Side-chain changes in a nanobody designed against ribosomal protein uS15

The starting design is a nanobody that sits against a mostly helical face of uS15, a protein of the bacterial small ribosomal subunit. All structures and outcomes here come from computer prediction, with nothing measured in a laboratory.

The target sequence is MALEKEEKSQIINNYQLHETDTGSPEVQVALLTERINQLIEHLRVHIHDHHSRRGLLKLVGRRRRLLNYLQSKDRERYRKVINSLGLRR

The starting nanobody is QVQLQESGGGLVQAGGSLRLSCAASGSISSILDFGWYRQAPGKEREFVAGIIDVDITLYADSVKGRFTISRDNDTVYLQMNSLKPEDTAVYYCAAWRFINDDDDDEETYWGQGTQVTVSS

Modelled complex:
Amino acid sequence: MALEKEEKSQIINNYQLHETDTGSPEVQVALLTERINQLIEHLRVHIHDHHSRRGLLKLVGRRRRLLNYLQSKDRERYRKVINSLGLRR
Amino acid sequence: QVQLQESGGGLVQAGGSLRLSCAASGSISSILDFGWYRQAPGKEREFVAGIIDVDITLYADSVKGRFTISRDNDTVYLQMNSLKPEDTAVYYCAAWRFINDDDDDEETYWGQGTQVTVSS
């Protein structure tokens, strides 16, 4: 059996302070970015880990939706978070 | 109802190059990530390259440095250089709808495939 989704989620949750610590879009994007970077590094070594690849796609989609929301609501906050995290969107 | 149509396959000598294209059409308002997979006769379909968001690219070790995935709007390309006989396969484009909440079903779309044959 490939790494179970539940087990992978537990590892990712260890790096994210509980969901209650995600009050702002900027914090959520920052936390997602850390999780995304960790999955990218994992996949560069373990390219055949299909479950991790699917997890990465889901996190990237969630981050994109948050960034789109932030851009539509407050473009200056959007620019600050993009620059702070080194994202080129 | 997303349709993917591959093109650019063919016969090429070892060391040669091909450029595959994958045109996406239909209900593409959802943001989709794209990838290329291949299946040689008698083998399982395997990952070749993927492009997620605008700048996240992933490659199988067997193609790193030789293949380049890129995207222009709703068309995805796979530039294949320094082709080897072991690259012979049917190449499939795949697109993936992101599901970030549990309200939406996860959907994967596949093209019909394009044959790449590399002669020794």

Numbering runs sequentially along each chain and follows no antibody scheme. The nanobody's CDR2 lies across a hydrophobic patch, with I52 against the target's L56, L57 and V60, and I56 and L58 against the target's I40 and L43. Its D33, W96 and F98 also touch the target's L57, while its D53 and E106 pair with surrounding basic residues. Each round mutates the baseline, the best nanobody so far, and is compared with it.

Round 1 combines I52P in CDR2 with E106Y in CDR3, and the modelled interaction is essentially unchanged. Proline keeps only L57 of the target residues that isoleucine covered, but gains a backbone hydrogen bond to the target's R64. Tyrosine trades salt bridges with the target's R54 and K58 for packing and a hydrogen bond at R54. Gains and losses may cancel, and the baseline stays.

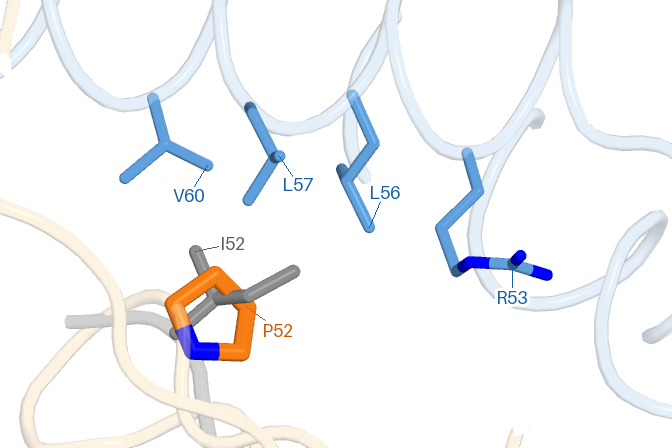
I52P beside the target's R53, L56, L57 and V60, with the old side chain gray, the new one orange and target residues blue. The close-ups each come from a single predicted structure, whose polar contacts are dashed; a bond that most other predictions lack is treated as absent in the text.

With Y59L, F98D and N100S in round 2, the modelled interaction again holds level. In CDR3, position 98 gives up aromatic contact with the target's L57 and K58 for a salt bridge to its R65, plausibly a fair exchange on so basic a surface. The other mutated positions had only marginal contacts. None of the mutations is kept.

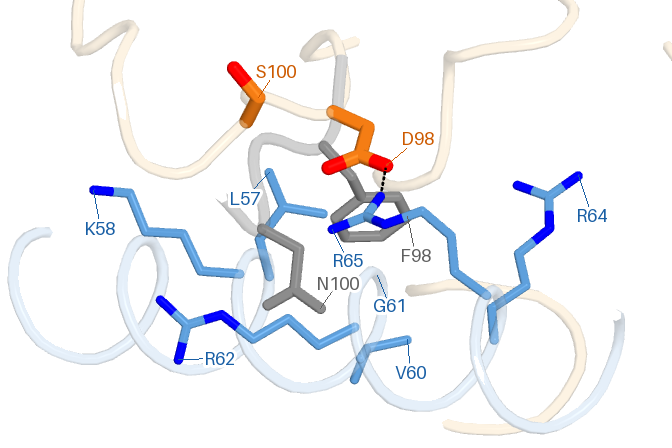
F98D and N100S near the target's L57, K58 and R65.

Round 3 tries F34Y and F98L, which make no appreciable difference to the modelled interaction. Leucine still rests on the target's K58, though it no longer reaches L57, and position 34 in CDR1 loses only a faint contact with the target's R53. The ring at 98 seems dispensable here, and the baseline stands.

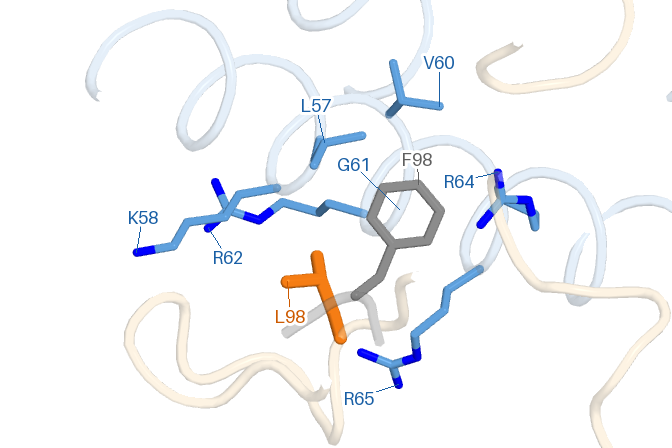
F98L with the target's L57 and K58.

I31Q and F98N, in round 4, make the modelled interaction far weaker and are discarded. The nanobody can no longer be placed reliably, so there are no new contacts to read. I31 only grazed the target's R64, but might support the shape of CDR1. Since position 98 has tolerated aspartate and leucine, suspicion leans toward I31Q, without proof.

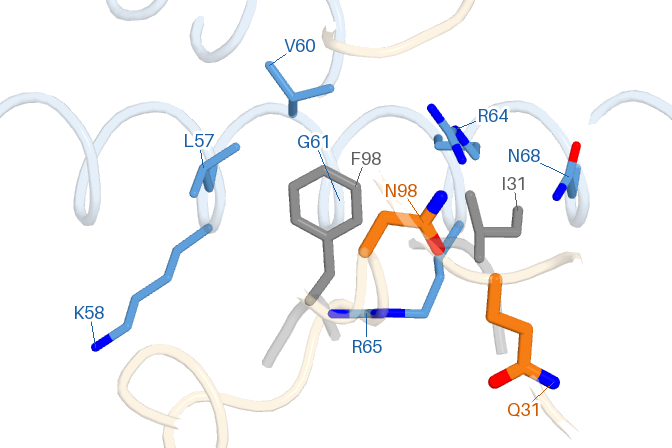
F98N and I31Q, laid onto the earlier pose, near the target's L57, K58 and R64.

Round 5 pairs W96T with E106L in CDR3, and the modelled interaction becomes far stronger. Threonine keeps tryptophan's contact with the target's L57 but releases R54. Leucine, replacing the glutamate's salt bridges, lies against the target's R54, L57 and K58. Arginine and lysine have long nonpolar stems that suit a leucine, and the smaller residue at 96 may make room for it. The nanobody's I31 also gains a backbone hydrogen bond to the target's R64. The pair shares the credit and enters the baseline.

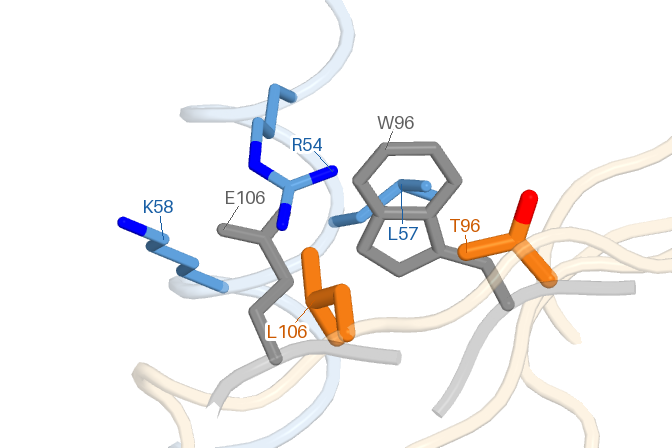
E106L and W96T against the target's R54, L57 and K58.

The modelled interaction weakens in round 6, with L32Y and L106N. Polar asparagine only brushes the target's R54, where leucine filled a broad patch. In CDR1, tyrosine at 32 moves from the target's L57 to its R64, and the nanobody's I31 loses its hydrogen bond. Either mutation could be responsible, and both are dropped.

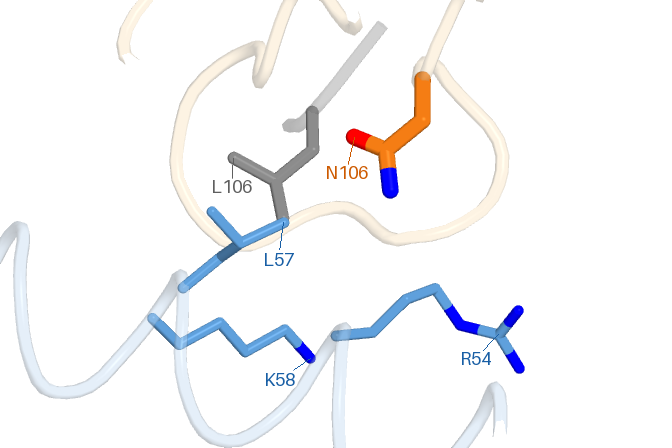
L106N facing the target's R54, L57 and K58.

Round 7 introduces T96G and L106E, also giving a weaker modelled interaction. Glutamate recovers a salt bridge with the target's R54, but neither it nor glycine holds the target's L57. The charge pair apparently cannot repay the lost nonpolar contact, so the baseline is retained.

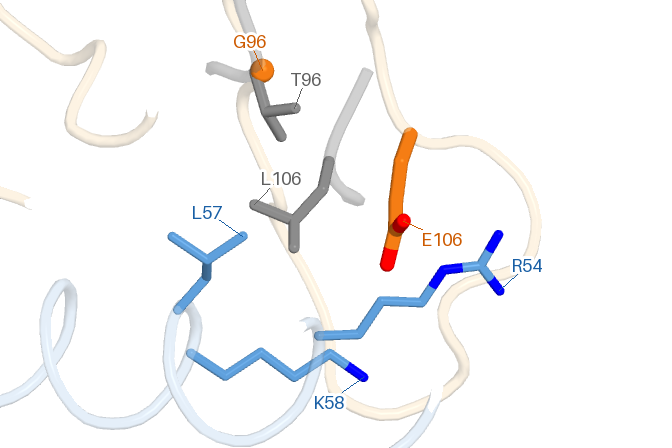
L106E and T96G beside the target's R54, L57 and K58.

In round 8, D53W and T57W in CDR2 weaken the modelled interaction sharply. Tryptophan at 53 still touches the target's V60 and R64, but cannot make the salt bridge that aspartate formed with R64. Position 57 loses its backbone hydrogen bond to the target's R44. Lost charge and added bulk are both plausible causes, and neither mutation survives.

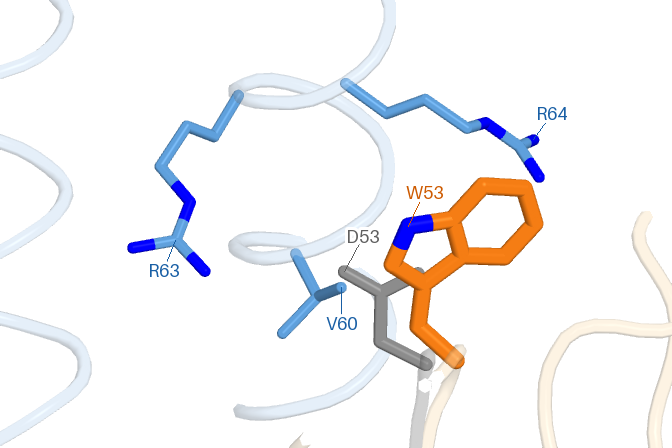
D53W among the target's V60, R63 and R64.

T57V and D101L leave the modelled interaction about where it was in round 9. Valine, shaped much like threonine, preserves the backbone bond to the target's R44. Position 101 in CDR3 lets go of the target's R65, but the nanobody's D103 forms a salt bridge there, suggesting that this acidic loop has substitutes available. The baseline is unchanged.

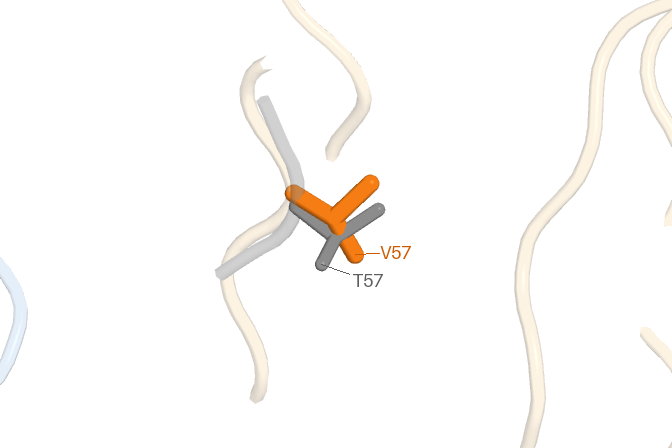
T57V, with no target residue close enough to be drawn.

Round 10 brings D33M and T96Y, and a weaker modelled interaction. Both new side chains touch the target's L57, and methionine also reaches its R53. Elsewhere, however, the nanobody's F47 leaves the target's R53 and its D53 leaves the target's V60. Larger residues near the centre may displace their neighbours, and the pair is set aside.

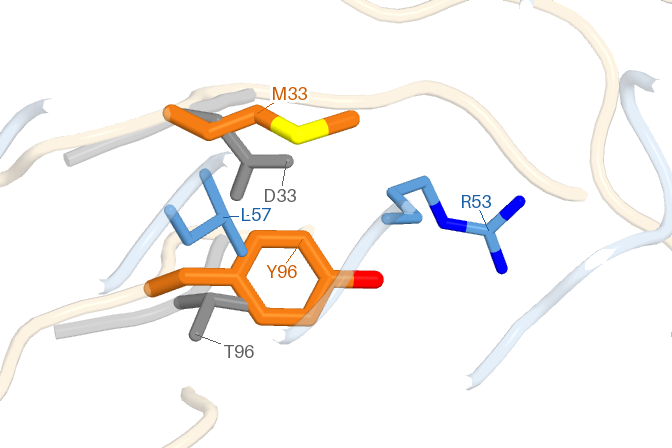
D33M and T96Y with the target's R53 and L57.

D33V, I56W and D104W follow in round 11, where the modelled interaction gets far weaker. Previously these positions touched the target's L57, I40 and, faintly, K58, respectively. The variant removes acidic groups opposite a basic surface and adds bulky rings, but it has no dependable predicted placement to show which matters. It is rejected.

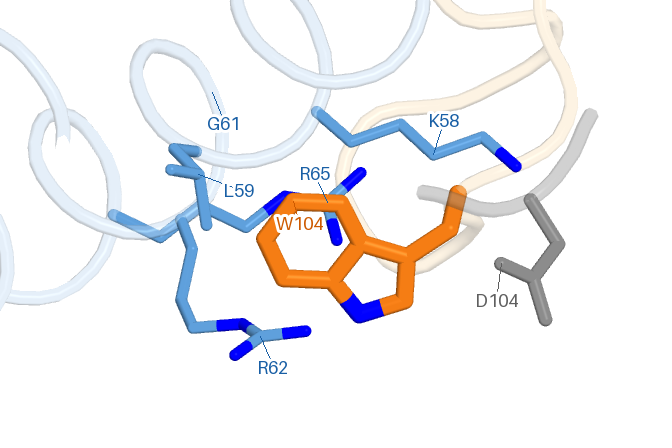
D104W, laid onto the earlier pose, near the target's K58, R62 and R65.

Round 12, with D101A and D104T, has no clear effect on the modelled interaction. The nanobody's D103 again takes over the target's R65 as position 101 releases it, and threonine at 104 skims the target's K58 as aspartate did. Neither replaced aspartate appears essential, though the baseline keeps both.

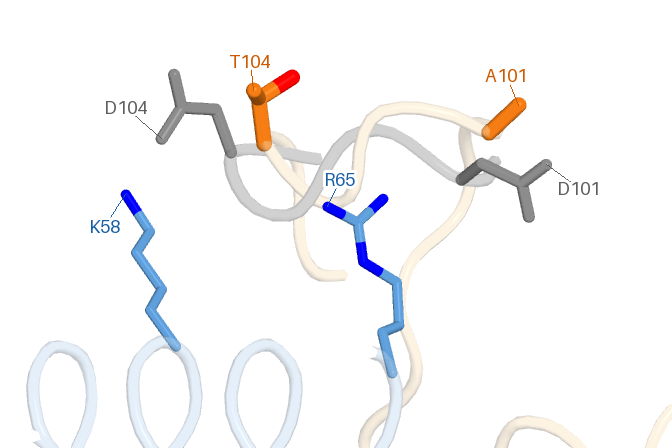
D101A and D104T near the target's K58 and R65.

A far weaker modelled interaction follows D53K and T57A in round 13. Lysine keeps contact with the target's V60 and bonds to the backbone of its R89, but loses the salt bridge and brings positive charge close to the target's R63. Alanine retains the backbone bond to the target's R44, making charge reversal the likelier cause. The baseline stays.

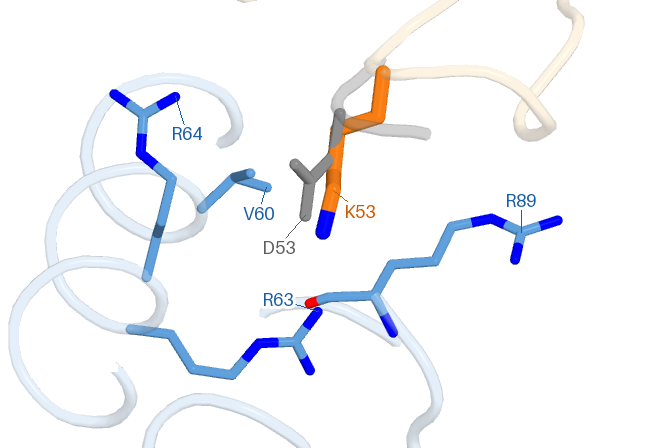
D53K among the target's V60, R63, R64 and R89.

Round 14 combines D53Y, D55S and D102F, and the modelled interaction is again much weaker. Tyrosine offers the target's R63 a hydrogen bond in place of the salt bridge to R64, while serine loses touch with the target's R88 and phenylalanine finds no lasting partner. These mutations are dropped. Every replacement of the nanobody's D53 has accompanied a large loss, although none was made alone.

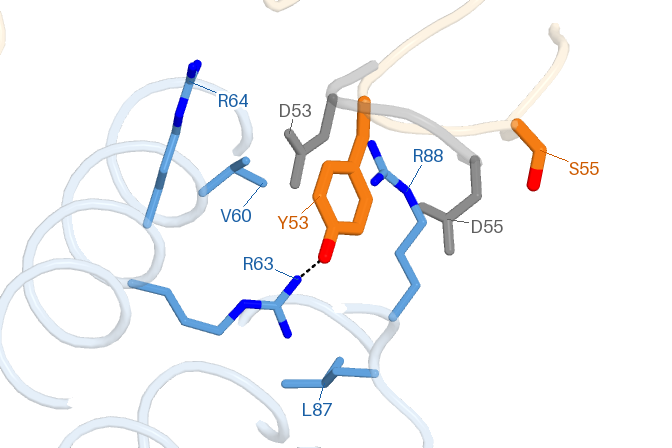
D53Y and D55S near the target's V60, R63, R64 and R88.

D33E, I99A and D101E strengthen the modelled interaction in round 15. Glutamate at 33, a carbon longer than aspartate, forms a salt bridge with the target's R53 while still touching its L57. Position 99 has no stable contact before or after, and 101 keeps its backbone bond to the target's R65. The added reach at 33 is the most visible explanation, though it is not isolated. All three join the baseline.

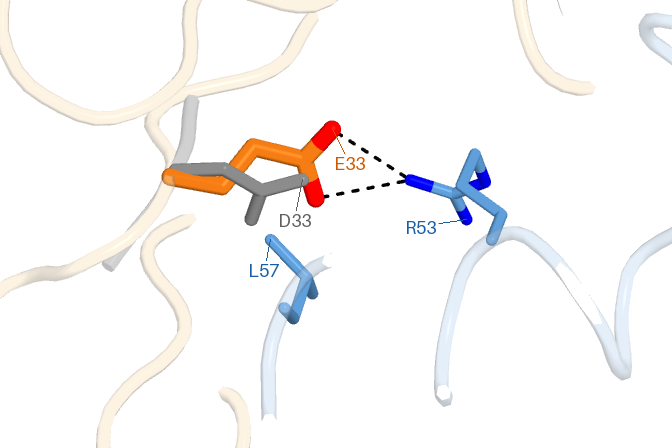
D33E with the target's R53 and L57.

In round 16, L32P, Y59N and L106Y make the modelled interaction much weaker. Proline loses most of leucine's contact with the target's L57 and G61, and the nanobody's S29 and I31 lose their backbone bonds to the target's R64, perhaps because CDR1 is distorted. Tyrosine at 106 touches the target's R54 and K58 but misses L57, while position 59 remains peripheral. Nothing is carried forward.

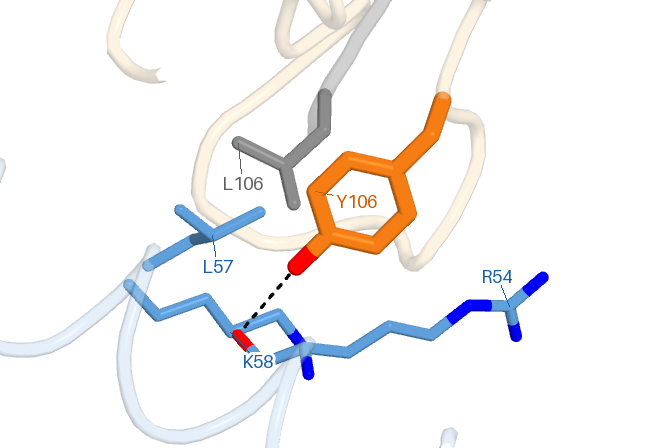
L106Y beside the target's R54, L57 and K58.

Round 17 makes T57I in CDR2 and R97M in CDR3, and the modelled interaction gets stronger. The contacts do not explain this: isoleucine loses the backbone bond to the target's R44, and position 97 has no persistent contact in either form. Removing a positive charge near a basic target might help. Both mutations enter the baseline.

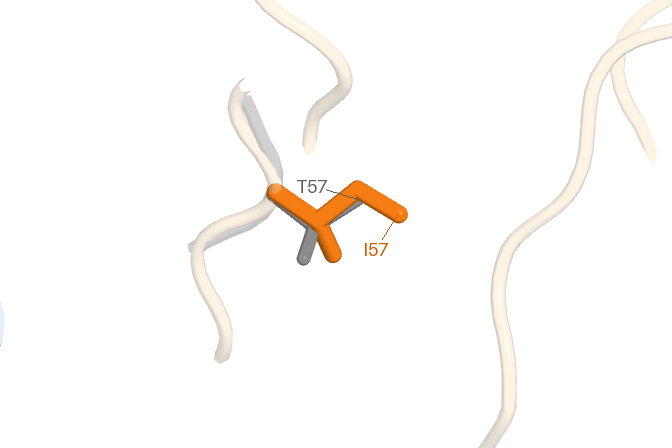
T57I, with no target residue near enough to be shown.

S30P, L58K and L106Y, in round 18, leave the modelled interaction far weaker. The nanobody shifts on the target. Lysine abandons the target's L43 and I47, a nonpolar site ill suited to charge. Proline touches the target's R64, but the neighbouring CDR1 backbone bonds to it disappear, and tyrosine misses the target's K58. The causes cannot be separated, and the baseline stands.

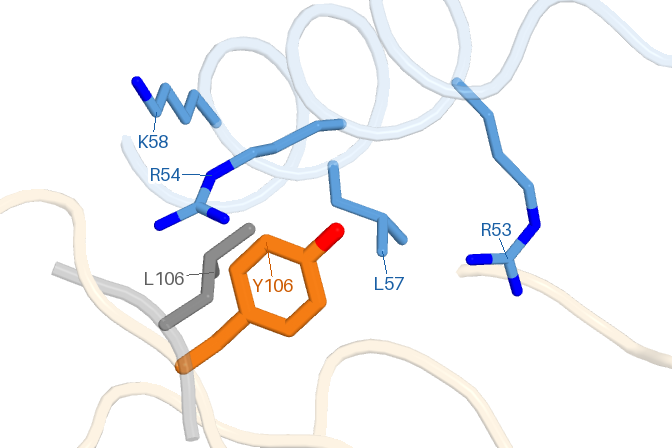
L106Y with the target's R53, R54, L57 and K58.

Round 19 restores two starting residues through E101D and L106E, and the modelled interaction weakens. Aspartate actually adds a salt bridge to the target's R65. Glutamate pairs with the target's R54 but surrenders leucine's contact with L57 and K58. Because position 101 has tolerated varied residues, the loss probably lies at 106, and both mutations are dropped.

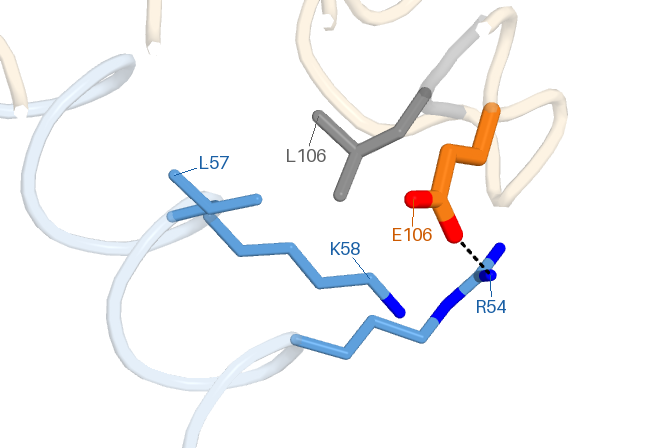
L106E facing the target's R54, L57 and K58.

The best design is therefore the baseline from round 17, carrying D33E, T57I, W96T, R97M, I99A, D101E and E106L. Its modelled interaction is far stronger than that of the starting nanobody, and its interface is predicted with confidence.

Its sequence is QVQLQESGGGLVQAGGSLRLSCAASGSISSILEFGWYRQAPGKEREFVAGIIDVDIILYADSVKGRFTISRDNDTVYLQMNSLKPEDTAVYYCAATMFANEDDDDLETYWGQGTQVTVSS

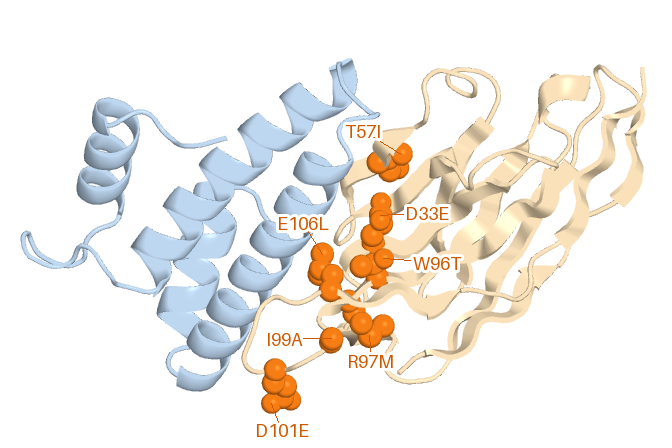
The final complex, with the target pale blue, the nanobody pale orange and side chains that differ from the start as orange spheres.

Against this target, the predictions favor a nonpolar centre bordered by well-placed acids. The target's L57 is the hub, met by the nanobody's E33, I52, T96 and L106. Leucine at 106, paired with a modest threonine at 96, does better than glutamate even though it forgoes salt bridges. The nanobody's F47, I56 and L58 extend the hydrophobic contact over the target's I40, L43 and I47. At the border, the predictions favor aspartate at 53 for the target's R63 and R64, glutamate at 33 for its R53, and a CDR1 backbone able to hydrogen-bond to its R64. Binder positions 98, 101 and 104 are more forgiving.

The changes to avoid, all judged from combined mutations, are positive charge at binder positions 53 and 58, large aromatics at 53, 56 and 57, short polar or acidic residues at 106, and prolines at 30 and 32 in CDR1.